Q: The target is a bacterial DUF5615 domain-containing protein, or one domain of it: MRLFIDECLSPTFARQLAELGHDAIHPLHGGRRGQLDHTVKDACIAEDRVIVTENVGDFKALLGKEPIHPGLIALPQTGRVQGWALILAALAFLERQGRDPMDALVNHCLEFDETGKPRLHPLFAPD

The starting design is a 64-residue minibinder: MTKLERTLEDFGGFAAEIFIQLGEFIEAEHRKSGLSRKEIEEYISKVLTFLYKRLVRKVAEALA

Backbone model:
């Protein structure tokens, strides 16, 4: 998958995803530190990168205004160890959807319910 | 006919069907929402640019 790991998440997630064969970047290592959320959103749409973030409300609002986007993986605030476990669970869930994970996430958000179960749902584009 | 020539003919038919369905969608949205021609063109441009870039990448990866 092609992924953007939000600044507030551990930069080690991008390295670990790269070791698994994904194209993942983190702003600390890509020279993008301190970018505004709308700049991040525009870059990820242009570069076709799924956003992985704990800042769910802001990115939902930004992406929901776009007619098309690569999608969002929304993590609860749980710390580095649990955050990595949830990223792996998200990838495994997307692999089970019977299509390219990148295609499953177009205009969608992947979240976790209170029991830790992944839930994939549409993220609305405004009219 | 070569495999490539057959593949390009199949792609041409698939692409034509996509553009027919897109035209029907545009007419329905204009009728339903009253969006201006400019608003519809901007929407289409964003969607097609995104899909074109992804398609080009998928084709490059498949041929690598």
């Amino acid at each position: 998958m092609r992924l953007f790991i939000d600044e507030c998440l551990s930069p080690t997630f991008a390295r670990q995803l790269a070791e698994l064969g994904h194209d993942a970047i983190h702003p600390l290592h890509g020279g993008r530190r301190g970018q505004l959320d709308h700049t991040v959103k525009d870059a990820c749409i242009a570069e076709d990168r799924v956003i992985v973030t704990e800042n769910v409300g802001d990115f939902k609002a930004l992406l929901g205004k776009e007619p098309i986007h690569p999608g969002l993986i929304a993590l609860p605030q749980t710390g580095r160890v649990q955050g990595w476990a949830l990223i792996l669970a998200a990838l495994a869930f997307l692999e089970r959807q019977g299509r390219d994970p990148m295609d499953a996430l177009v205009n969608h958000c992947l979240e976790f319910d209170e029991t830790g179960k992944p839930r994939l749902h549409p993220l609305f584009a405004p009219d | 006919m070569t495999k490539l020539e057959r593949t390009l003919e199949d792609f041409g038919g698939f692409a034509a069907e996509i553009f027919i369905q897109l035209g029907e969608f545009i007419e329905a949205e204009h009728r339903k929402s009253g969006l201006s021609r400019k608003e519809i063109e901007e929407y289409i441009s964003k969607v097609l640019t995104f899909l074109y870039k992804r398609l080009v990448r998928k084709v490059a990866e498949a041929l690598a």

Where do they meet?

A: Mostly on target loops. On binder helix 2, Tyr43, Val47, Phe50 and Leu51 cover the target's Pro67 to Pro70 stretch. Around them, binder Lys46, Arg54, Arg57 and Lys58 form salt bridges with an acidic rim: target Asp48, Glu66, Asp100 and Asp103. All structures and binding outcomes here are computed predictions, not observations.

Q: Each trial alters the template, the best design so far. What does Lys46Ala+Arg54Gln+Lys58His do?

A: It is predicted to be very harmful. The original side chains bridge to all four of those target acids, and the variant has no reliable placement. Lost charge pairing is a likely cause, though no single change can be blamed.

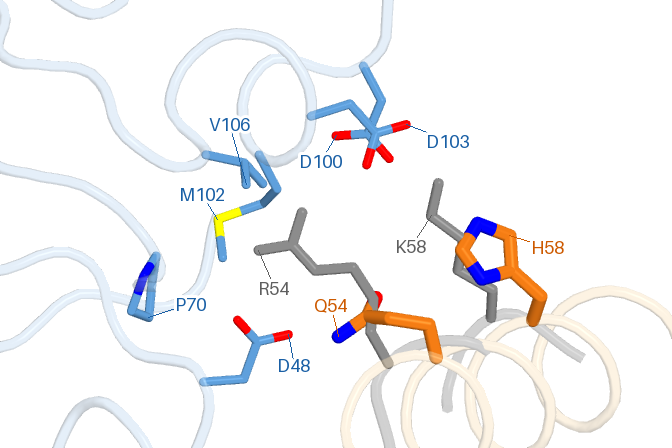
Arg54Gln and Lys58His overlaid on the template's pose near target Asp48, Asp100 and Asp103, with old side chains gray, new ones orange and target residues blue. Each close-up shows one of several predicted models, with close polar atoms joined by dashes; the description keeps to bonds found in a majority of the models.

Q: And Ile18Gln+Gln21Asn+Phe25Tyr, on helix 1?

A: This is predicted to be harmless, but brings no gain, so the template stays. None of these positions touches the target consistently, before or after.

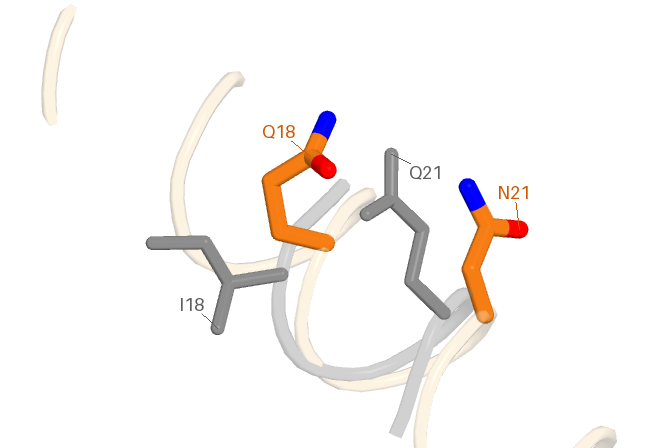
Ile18Gln and Gln21Asn, with no target residue near enough to draw.

Q: What about Glu29Gln+Tyr52Pro+Arg57Asp?

A: The set is predicted to be very harmful, leaving the binding mode uncertain. Binder Glu29 and Tyr52 have no stable contacts, but proline may disrupt helix 2. Binder Arg57 pairs with target Asp48, which aspartate would probably repel.

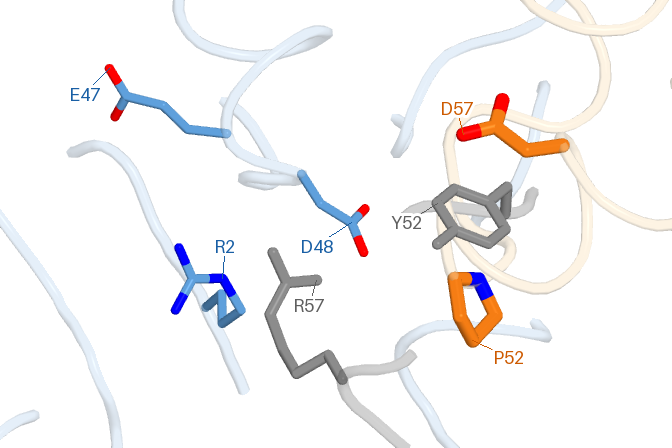
Arg57Asp and Tyr52Pro overlaid on the template's pose, with target Arg2, Glu47 and Asp48.

Q: How does Tyr43Phe+Lys46Tyr+Leu51Glu fare?

A: It is predicted to be strongly harmful, with no dependable docking. Tyrosine cannot reproduce binder Lys46's salt bridge to target Glu66, and glutamate puts a charge where Leu51 meets the target's nonpolar Ile68. Either could contribute.

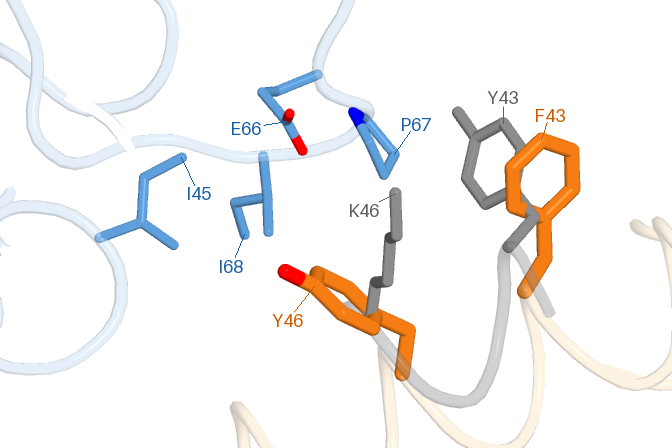
Lys46Tyr and Tyr43Phe overlaid on the template's pose, with target Glu66, Pro67 and Ile68.

Q: And Phe50Tyr+Leu51Asn+Lys53Arg?

A: That is predicted to be harmful, and its contacts are unresolved. Binder Phe50 and Leu51 both rest against target Ile68, so added polarity may suit this patch poorly. Binder Lys53 only grazes target Ala46 in the template.

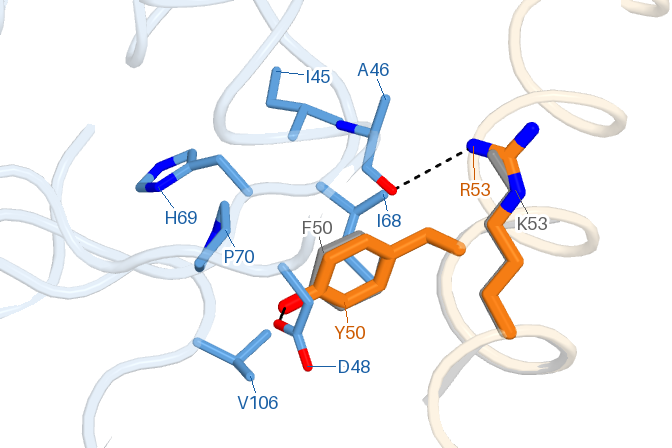
Phe50Tyr and Lys53Arg with target Ala46, Asp48, Ile68 and Pro70.

Q: What comes of Ser45Asn+Lys53Arg+Arg57Glu?

A: This trial is predicted to be harmful. No trustworthy complex emerges, but reversing binder Arg57's charge plausibly turns attraction to target Asp48 into repulsion. Binder Ser45 has no regular contact to lose.

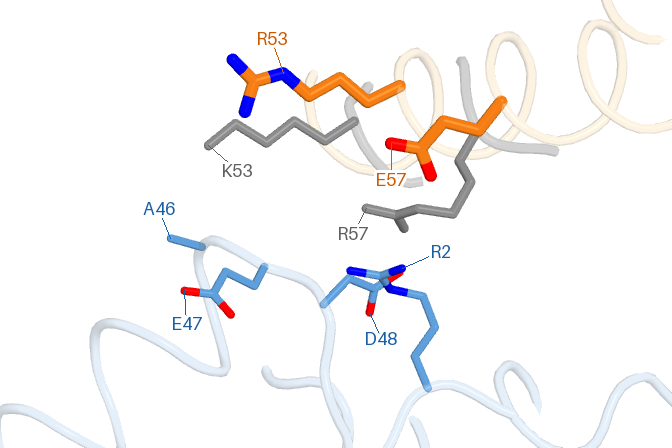
Arg57Glu and Lys53Arg overlaid on the template's pose, with target Arg2, Ala46 and Asp48.

Q: What about Ile20Arg+Arg31Lys+Lys53Arg?

A: It is predicted to be very helpful, and all three changes enter the template. Binder Arg53 hydrogen-bonds to the backbone of target Ala46, which lysine only brushes. Positions 20 and 31 stay out of steady contact, yet their helix engages: binder Phe14 meets target Asp103 and Val106, and Glu17 pairs with target Arg99. Binder Leu51 leaves target Ile68. Lys53Arg also appears in two losing trials, so credit belongs to the combination.

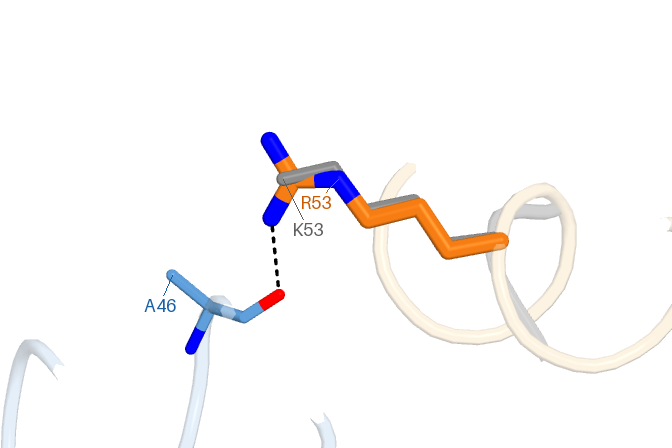
Lys53Arg beside target Ala46.

Q: And Gln21Asn+Ala28Lys+Tyr43Ile?

A: This set is predicted to be helpful and becomes the template. Binder Asn21 keeps glutamine's hydrogen bond to target Asn107 and adds packing against Phe124. The long, positive Lys28 reaches what alanine does not: the target's Ala125 backbone and acidic Asp127. Ile43 retains tyrosine's contact with target Pro67, while binder Ile18 and Glu24 gain target Ile68 and Phe124, respectively. The broader footprint may explain the gain.

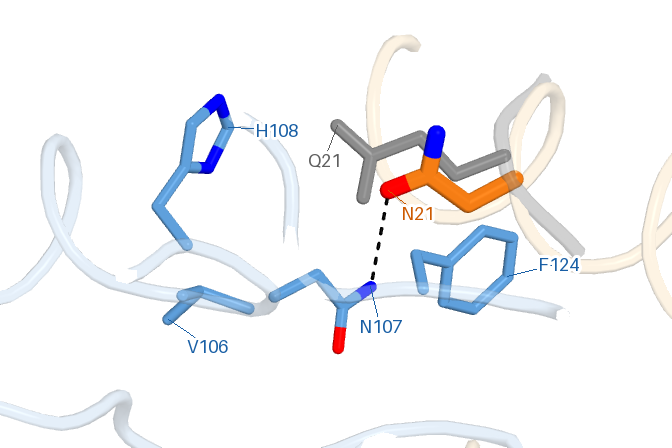
Gln21Asn with target Val106, Asn107, His108 and Phe124.

Q: What does Phe14Lys+Lys32Arg+Lys46Glu do?

A: It is predicted to be very harmful. Binder position 14 loses target Asp103 and Val106, and position 32 loses only marginal contacts. Glu46 still touches target Pro67 but cannot pair with Glu66. Binder Glu17 and Ile18 also disengage, suggesting that helix 1 loosens.

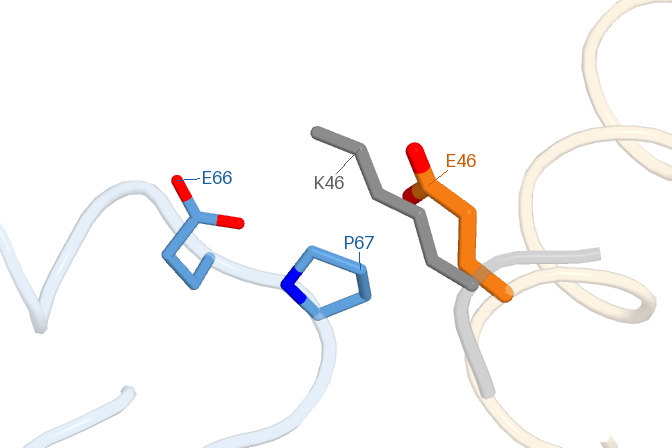
Lys46Glu beside target Glu66 and Pro67.

Q: How about Glu24Gln+Phe50Met+Arg54Gln?

A: Together they are predicted to be harmful. Binder Met50 holds the target's Ile68 to Pro70 stretch but loses the ring's contacts with Asp48 and Val106. Gln54 gives up arginine's bridges to target Asp48 and Asp103 and its bond to the Met102 backbone, while Gln24 only skims target Phe124. Binder Arg53 picks up target Asp48, apparently without making up the loss.

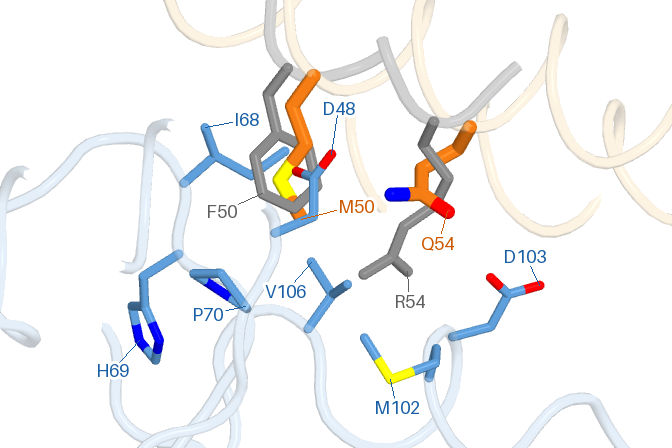
Phe50Met and Arg54Gln with target Asp48, Ile68, Pro70, Met102 and Asp103.

Q: And Phe14Lys+Asn21Tyr+Phe50Tyr?

A: The combination is predicted to be very harmful. Binder Lys14 keeps its packing here but brings positive charge near target Arg99. Tyr21 loses the hydrogen bond to target Asn107, and Tyr50 gains one to target Asp48 while losing His69 and Val106. Binder Glu24 and Phe25 leave target Phe124, perhaps displaced by the bulky Tyr21.

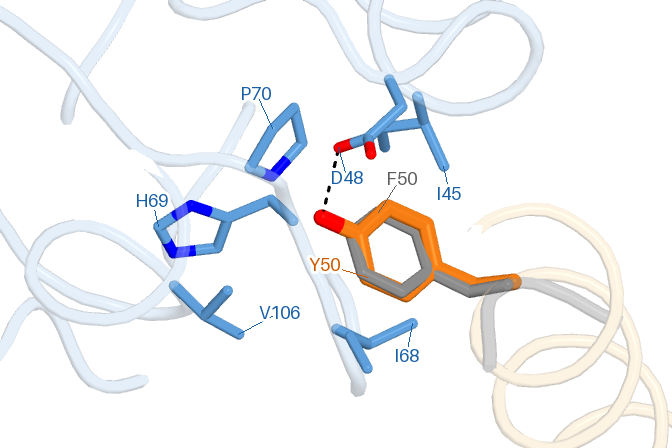
Phe50Tyr among target Asp48, Ile68, His69, Pro70 and Val106.

Q: What happens with Glu17Ile+Asn21Gln+Arg57Asp?

A: It is predicted to be harmful. Binder Gln21 preserves asparagine's contacts, so charge seems the likelier cause. Ile17 cannot form a salt bridge with target Arg99, and Asp57 sets a negative charge beside target Asp48.

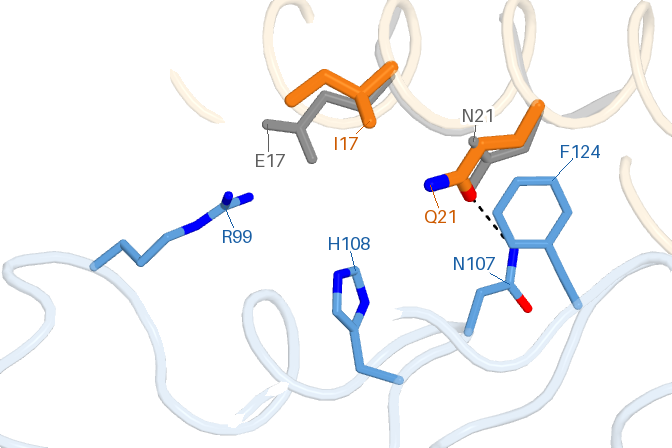
Asn21Gln and Glu17Ile with target Arg99, Asn107 and Phe124.

Q: And Glu17Met+Lys28Val+Lys46Tyr?

A: This is predicted to be strongly harmful. The changes remove salt bridges to target Arg99, Asp127 and Glu66, respectively. Binder Tyr46 hydrogen-bonds to target Glu66 and lies against Pro67 and Ile68, but that seems a poor substitute, especially as binder Phe14 and Ile18 lose target Val106.

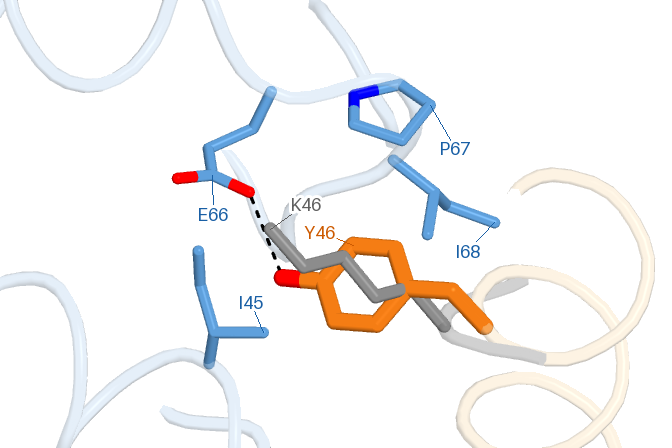
Lys46Tyr with target Glu66, Pro67 and Ile68.

Q: What about Glu9Ala+Asn21Gln+Arg57Glu?

A: That set is predicted to be harmful. Binder position 9 stays off the interface, and Gln21 keeps target Asn107 but loses Phe124. Glu57 abandons target Arg2 and Asp48, and binder Glu17's salt bridge also goes. Charge reversal at position 57 is again a suspect.

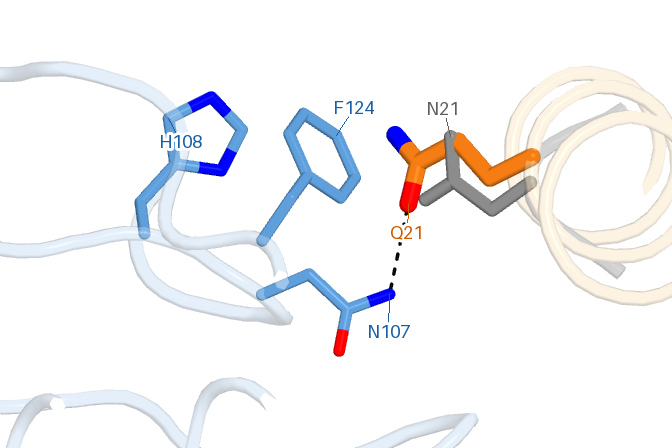
Asn21Gln with target Asn107, His108 and Phe124.

Q: How does Glu17Gln+Phe50Leu+Arg57Tyr turn out?

A: It is predicted to be harmful. The binder's neutral Gln17 and Tyr57 lose the bridges to target Arg99 and Asp48. Leu50 reaches only target Ile68, suggesting that it is too small for the surface phenylalanine covers.

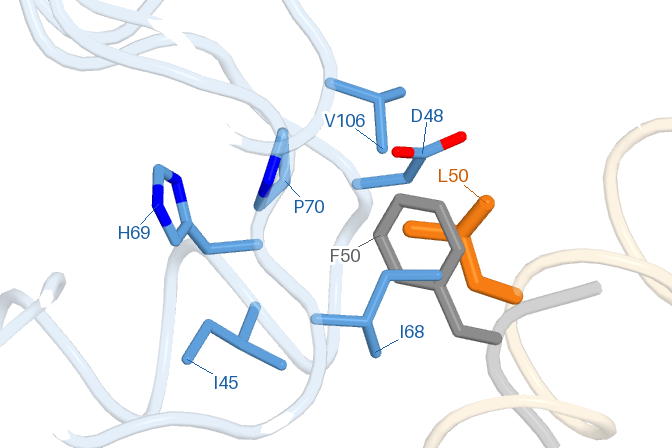
Phe50Leu among target Asp48, Ile68, His69, Pro70 and Val106.

Q: And Phe14Glu+Lys46Phe+Arg54Met?

A: These changes are predicted to be very harmful, and the binder cannot be placed with confidence. They remove positive partners for target Glu66, Asp48 and Asp103, and put an acid where binder Phe14 meets target Asp103, probably a charge mismatch.

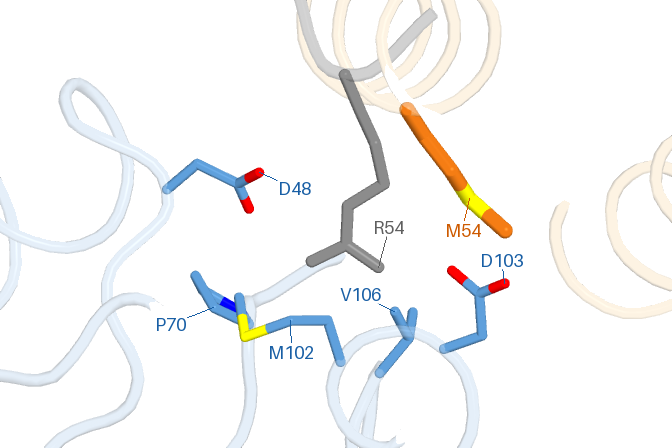
Arg54Met with target Asp48, Met102 and Asp103.

Q: Which design is best overall?

A: The template carrying Ile20Arg+Gln21Asn+Ala28Lys+Arg31Lys+Tyr43Ile+Lys53Arg. It is predicted to bind far better than the start, with a confidently modelled interface. Its sequence is: MTKLERTLEDFGGFAAEIFRNLGEFIEKEHKKSGLSRKEIEEIISKVLTFLYRRLVRKVAEALA

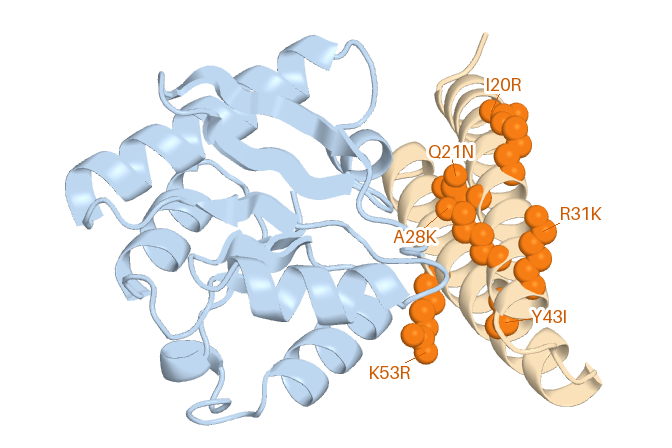
The final complex, target pale blue and binder pale orange, with side chains that differ from the start as orange spheres.

Q: What does this target want from a binder?

A: The predictions favor a nonpolar center ringed by matched charges, though changes always come in groups, so individual roles are inferred. On binder helix 2, that means phenylalanine at 50 and hydrophobic side chains at 43 and 47 over the target's Pro67 to Pro70 loop. Binder Lys46, Arg54, Arg57 and Lys58 meet the acidic rim, and Arg53 bonds to target backbone.

They also favor an engaged helix 1: nonpolar Phe14, Ile18 and Phe25 for packing, an acid at 17 for target Arg99, an amide at 21 for target Asn107, and lysine at 28 for target Asp127. They disfavor combinations that neutralize or reverse the paired charges, replace binder Phe50, put charge at 14 or polarity at 51, or place proline within helix 2.